# Antibody Fv variants against a DUF4388 domain-containing protein

The target, a DUF4388 domain-containing protein from unclassified Planctomycetota: MPTLTRTAPALALDTEALYDLLMTAQTADKVTLLFRDGRILTGALLFNHFKGTGRLINVEEESSLDFAIGELRDVKL

The starting Fv: VH: QVQLVQSGAEVKKPGSSVKVSCKASGGTDNRYTDHWVRQAPGQGLEWMGEIIPDIGETDYNQRFKGRVTITADESTSTAYMELSSLRSEDTAVYYCARFMGSLSEPYQIIWGQGTLVTVSS VL: DIVMTQTPLSLSVTPGQPASISCRSSQSLVVLGGNNFLHWYLQKPGQSPQLLIYEVSNRASGVPDRFSGSGSGTDFTLKISRVEAEDVGVYYCMQVLQNHRTFGQGTKLEIK

The site centers on the target's R36–D37 loop and the strand that follows, G38 to T42. Heavy-chain loops cover that strand and reach L56–N58, S63–L65, R73 and K76, while light-chain loops meet R36, D37, G70 and E71. Numbering is sequential along each chain and follows no antibody scheme. All structures and binding outcomes here are computed predictions, not measurements.

Each mutant is built on the best design so far, the incumbent, and its mutations are kept only if it takes over that role.

## The D37–R39 segment and its flanks

Consider heavy-chain Y107->D / light-chain R101->H. The tyrosine hydrogen-bonds to target D37 and R39, and the arginine to the backbone of R36 and D37. Relative to the starting Fv, predicted affinity is lowered. The model gives no reliable placement for this mutant, so there are no new contacts to read. An acid near D37 and the loss of the arginine's bonds are both plausible costs.

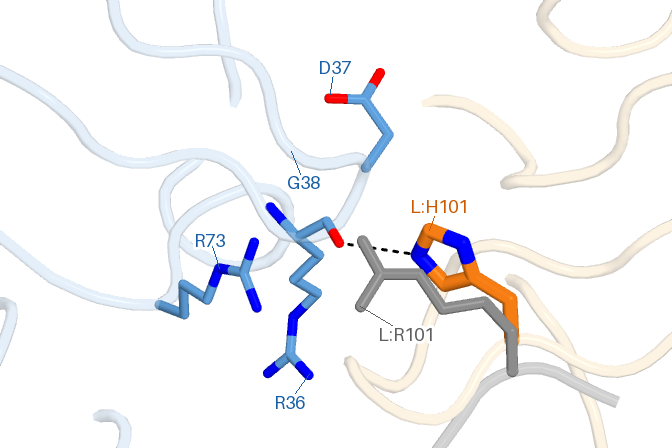
Light-chain R101->H, with the old side chain gray, the new one orange, and target R36, D37, G38 and R73 blue. The close-ups each come from a single predicted structure, whose polar contacts are dashed; a bond that most other predictions lack is treated as absent in the text.

In heavy-chain S102->D / light-chain N35->R, the serine only grazes target L41, and the asparagine hydrogen-bonds to E71. The prediction, in summary, is a neutral change. The arginine forms a salt bridge with E71, but the aspartate lands near target E61, so attraction and repulsion may cancel.

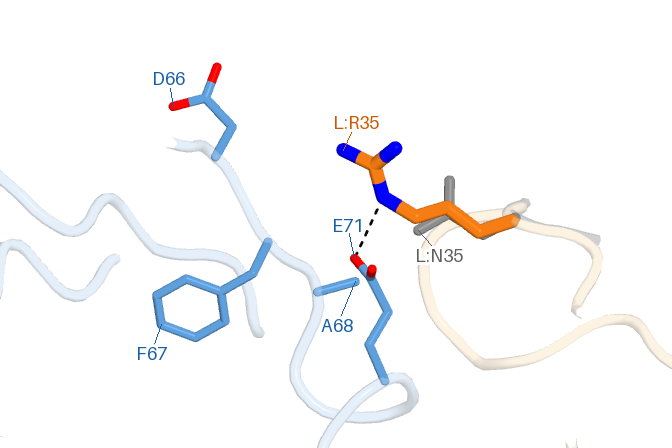
Light-chain N35->R beside target D66, F67, A68 and E71.

Heavy-chain F99->V replaces a CDR-H3 ring lying against target D37 and G38. Evaluated in the model, it helps binding greatly and becomes the incumbent. Valine sits against G38 and R39, and the backbone of heavy-chain P106 gains a hydrogen bond to R39, although heavy-chain Y107 loses its bond to D37. Glycine leaves the target's main chain exposed here, and a compact side chain probably lets the loop settle against it more comfortably.

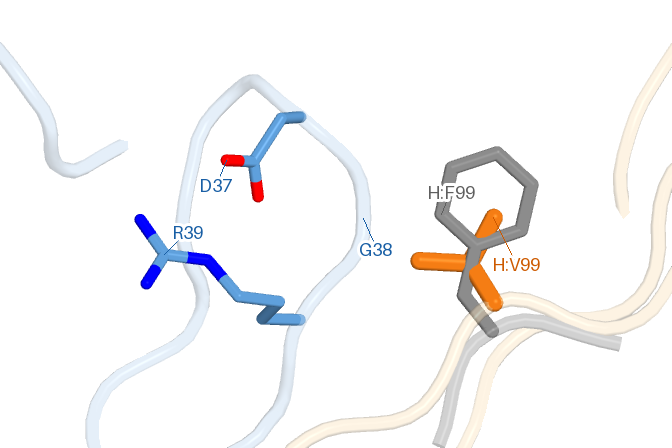
Heavy-chain F99->V against target D37, G38 and R39.

Now consider heavy-chain V99->H, which exchanges that valine on G38 and R39 for a polar ring. Predicted affinity falls below the incumbent's. Histidine hydrogen-bonds to the target's D37 backbone, but heavy-chain T33 no longer nestles against G38 and I40, and the heavy-chain P106 bond disappears. The extra bulk seems to cost the neighbors more than the new bond repays.

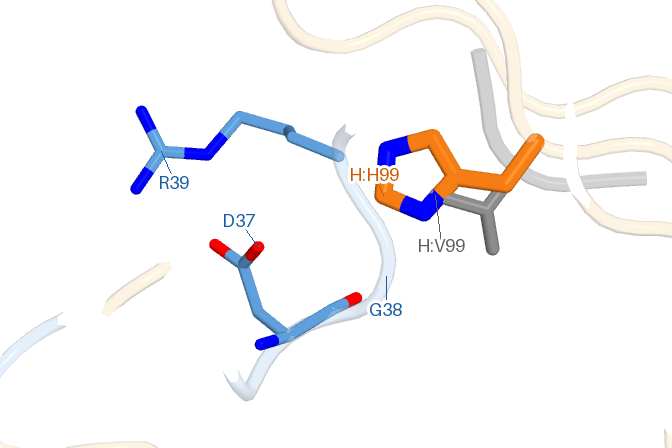
Heavy-chain V99->H against target D37, G38 and R39.

## The I40 face and the R36 loop

Heavy-chain R31->H changes a CDR-H1 residue resting on target I40. The computed verdict is neutral. Histidine rests on I40 too, which suggests that this contact does not need arginine's charge or length.

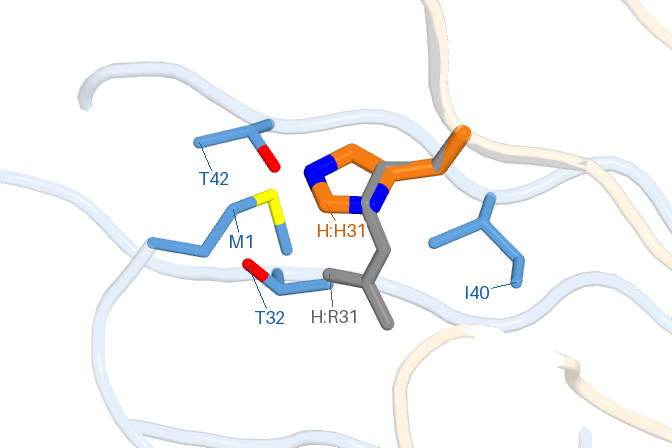
Heavy-chain R31->H near target T32, I40 and T42.

Heavy-chain E57->L / V99->Y alters a glutamate with no persistent contact in the incumbent, together with the valine on target G38 and R39. In the model, the pair hurts binding badly. Leucine reaches target A10, while tyrosine touches only G38. Heavy-chain T33 leaves I40, and the hydrogen bonds from heavy-chain P106 to R39 and light-chain N99 to R73 are lost. Given how phenylalanine and histidine fare, the ring at 99 is the likelier cause, though the leucine is not tested alone.

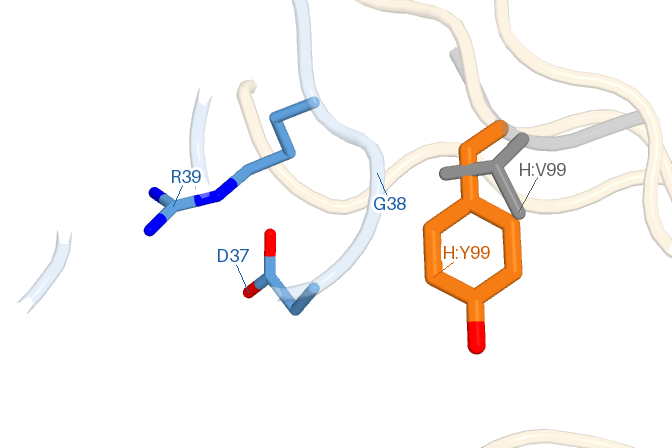
Heavy-chain V99->Y against target D37, G38 and R39.

Take heavy-chain T33->V / light-chain F37->Y. The threonine hydrogen-bonds to the target's G38 backbone and touches I40, while the phenylalanine lies against R36 and E71. Expected affinity is lowered. The Fv shifts on the target: the new valine keeps only I40, the tyrosine meets R36 and D37, and heavy-chain V99 comes away from G38 and R39. Removing one hydroxyl or adding the other could each drive the shift.

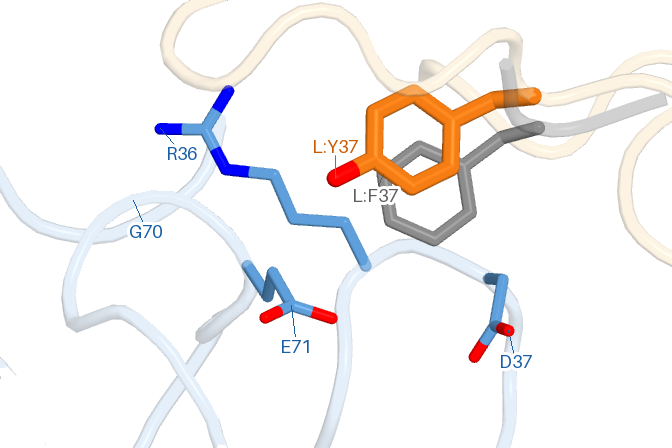
Light-chain F37->Y near target R36, D37, G70 and E71, with the old binder overlaid on the new pose.

Light-chain L97->K replaces a leucine that leans on target R36 and hydrogen-bonds to it through its own backbone. In sum, the predicted effect is neutral. Lysine keeps the backbone bond, which needs no particular side chain. New light-chain contacts with target A68–G70 may offset hydrogen bonds lost at R39 and R73.

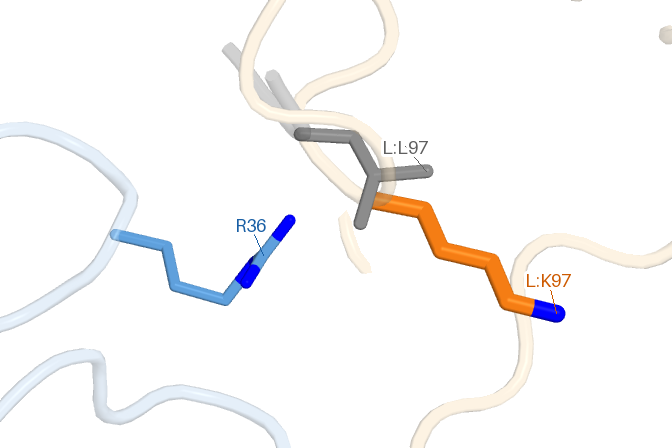
Light-chain L97->K beside target R36.

## CDR-H3 over G38 and R39

Heavy-chain Y107->L replaces the tyrosine that now rests on target D37 and R39. The mutation helps modelled binding and joins V99 in the incumbent. Leucine touches only R39, while heavy-chain P106 loses its bond to R39 and light-chain N35 lets go of E71. These are all losses, so the contacts do not explain the gain.

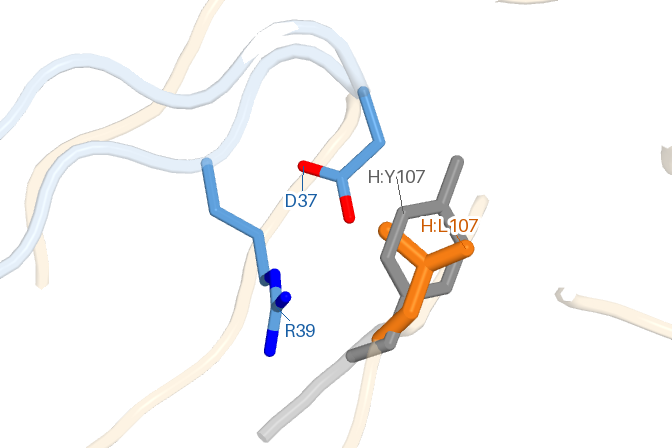
Heavy-chain Y107->L beside target D37 and R39.

Consider heavy-chain V99->Q, where the valine now touches only target G38. Predicted affinity drops sharply. Like histidine, glutamine hydrogen-bonds to the D37 backbone while heavy-chain T33 loses its close fit with G38 and I40, and this time the pose shifts. A longer, polar side chain apparently suits this spot poorly even without a ring.

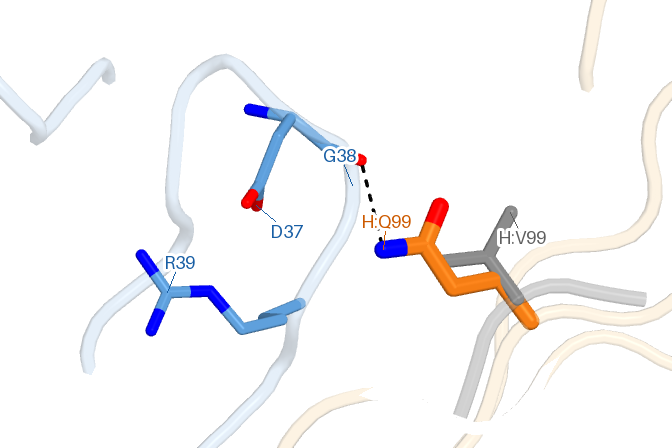
Heavy-chain V99->Q against target D37, G38 and R39.

## The rim of the site

Heavy-chain I55->F / light-chain G34->V changes residues in CDR-H2 and CDR-L1, neither of which has a lasting hold on the target. The predicted result is an improvement, and both mutations enter the incumbent. Phenylalanine lies against target T32 and K76, valine covers G70 and E71, and heavy-chain R31 gains hydrogen bonds to T32 and T42. Larger nonpolar groups probably bury more surface at the edges, but the credit cannot be divided between them.

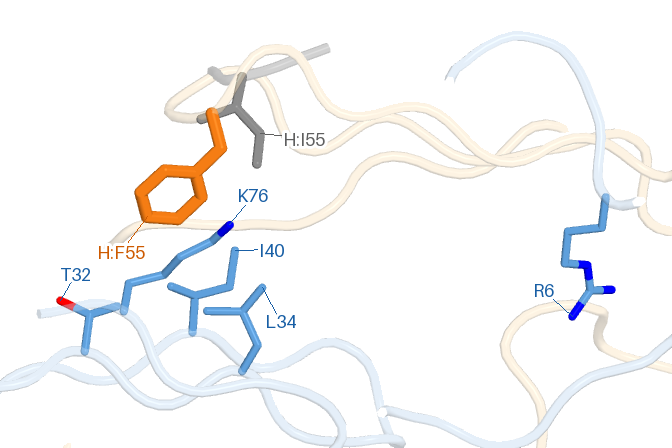
Heavy-chain I55->F among target T32, L34, I40 and K76.

Heavy-chain D59->G removes a side chain that merely brushes target R6. This neither helps nor hurts computed binding. Glycine has only glancing contact with target A8 and P9, so the position appears to contribute little either way.

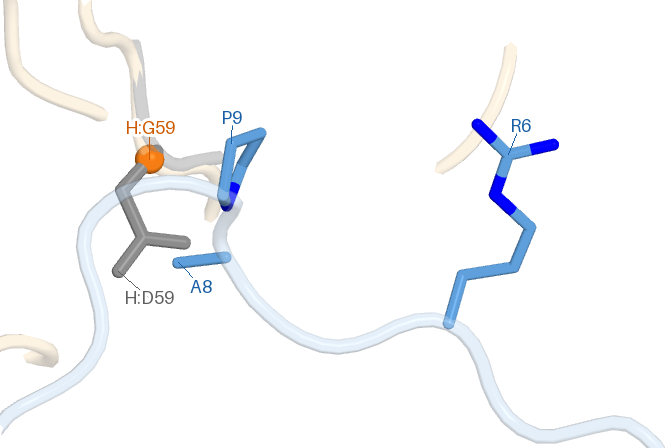
Heavy-chain D59->G near target R6, A8 and P9.

Next take heavy-chain M100->W / light-chain H100->W. The methionine skims target R39, and the histidine has no regular partner on the target. Predicted affinity is neither raised nor lowered. Neither tryptophan engages more than its predecessor, and added bulk presumably earns nothing unless it meets the target.

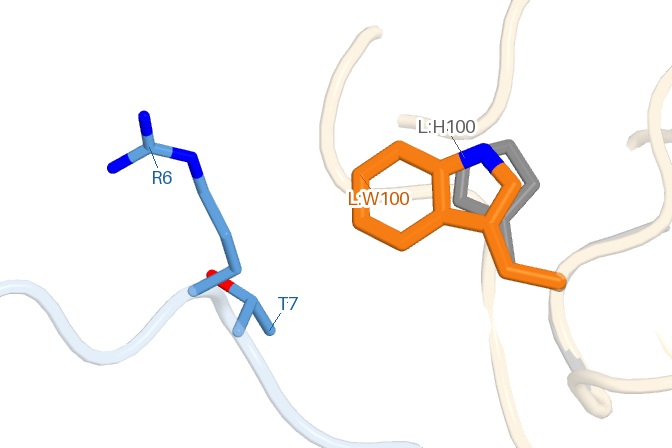
Light-chain H100->W with target R6 and T7.

## CDR-H1 and CDR-L3 around the central loop

Heavy-chain T33->N replaces the threonine that touches target G38 and hydrogen-bonds to its backbone. Overall, the model finds a neutral change. Asparagine stays against G38 without the bond, so that bond seems dispensable in this incumbent, and its loss alone may not explain the earlier mutant containing T33->V.

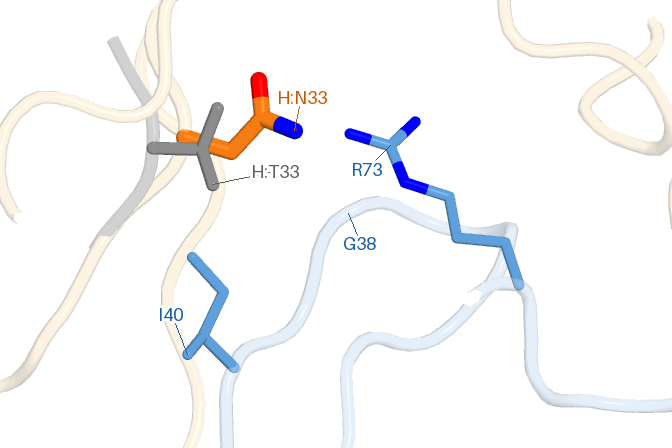
Heavy-chain T33->N near target G38, I40 and R73.

Light-chain V96->Y enlarges a residue in contact with target D37. Modelled binding is neither helped nor hurt. Tyrosine reaches R36 as well, but heavy-chain L103 loses target L65 and light-chain V31 loses G70, perhaps an even trade.

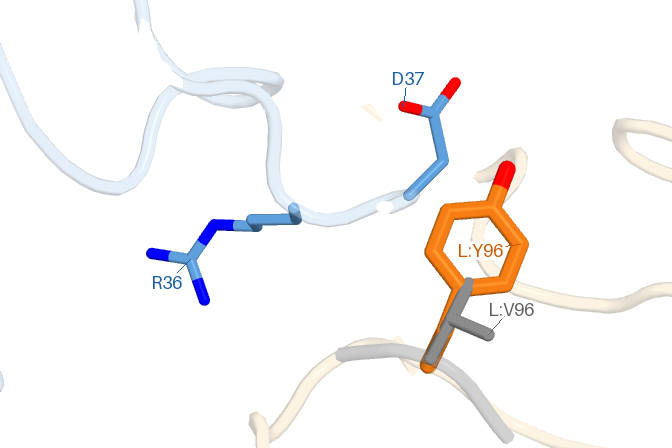
Light-chain V96->Y beside target R36 and D37.

Consider heavy-chain S102->T / light-chain N99->T. The serine just reaches target L41 and L65, and the asparagine hydrogen-bonds to R73. Expected affinity stays about level. The light-chain threonine keeps the R73 bond and adds one to the target's A10 backbone, while the heavy-chain threonine remains marginal and heavy-chain R31 loses its bond to T42. These conservative swaps seem to leave the balance unchanged.

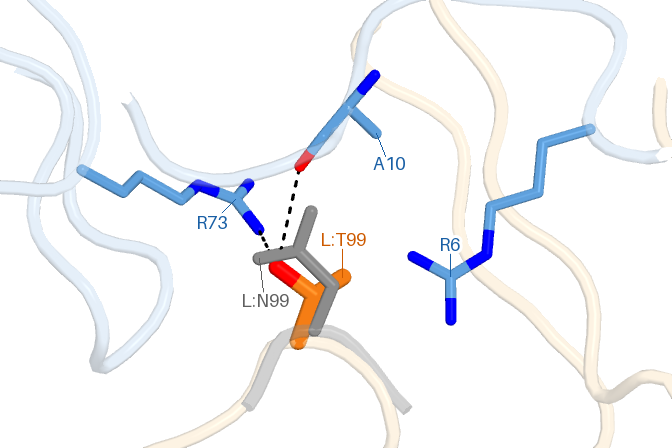
Light-chain N99->T near target R6, A10 and R73.

## The whole interface

The best design carries heavy-chain I55->F / F99->V / Y107->L and light-chain G34->V, and is predicted to bind far better than the starting Fv.

Its sequence: VH: QVQLVQSGAEVKKPGSSVKVSCKASGGTDNRYTDHWVRQAPGQGLEWMGEIIPDFGETDYNQRFKGRVTITADESTSTAYMELSSLRSEDTAVYYCARVMGSLSEPLQIIWGQGTLVTVSS VL: DIVMTQTPLSLSVTPGQPASISCRSSQSLVVLGVNNFLHWYLQKPGQSPQLLIYEVSNRASGVPDRFSGSGSGTDFTLKISRVEAEDVGVYYCMQVLQNHRTFGQGTKLEIK

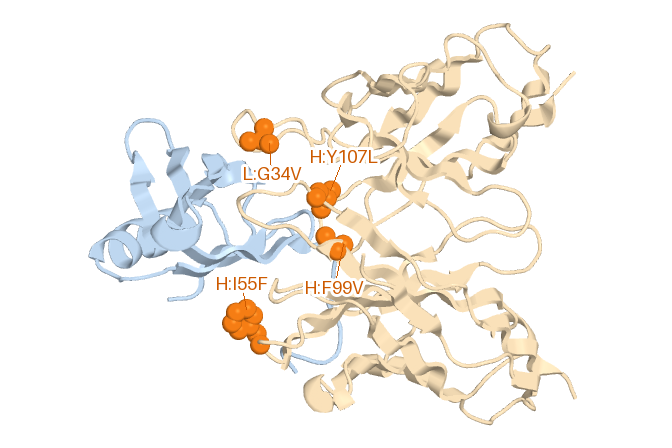
The final complex, with the target pale blue, the Fv pale orange, and side chains that differ from the start as orange spheres.

Above all, the predictions favor a small nonpolar residue at heavy-chain 99, over target G38, where valine outranks phenylalanine, histidine and glutamine. They prefer leucine to tyrosine at heavy-chain 107, against R39. At the rim they favor the pairing of an aromatic at heavy-chain 55, on T32 and K76, with valine at light-chain 34, on G70 and E71.

The modelled interface also rests on heavy-chain L103, lodged among target L41, L56–N58 and S63–L65, on the salt bridge from heavy-chain E50 to R73, and on light-chain R101 bonding to the R36–D37 backbone. None is mutated alone, so their importance is inferred from the structure. Heavy-chain 31, 59, 100 and 102 and light-chain 35, 96, 97, 99 and 100 tolerate the replacements tried without benefiting.

The predictions argue against bulky or polar residues at heavy-chain 99, even ones that add a hydrogen bond. They also disfavor heavy-chain Y107->D / light-chain R101->H and heavy-chain T33->V / light-chain F37->Y, pairs that alter the grip on the central loop. On this target, they tend to reward well-fitted nonpolar contact more than extra polar bonds.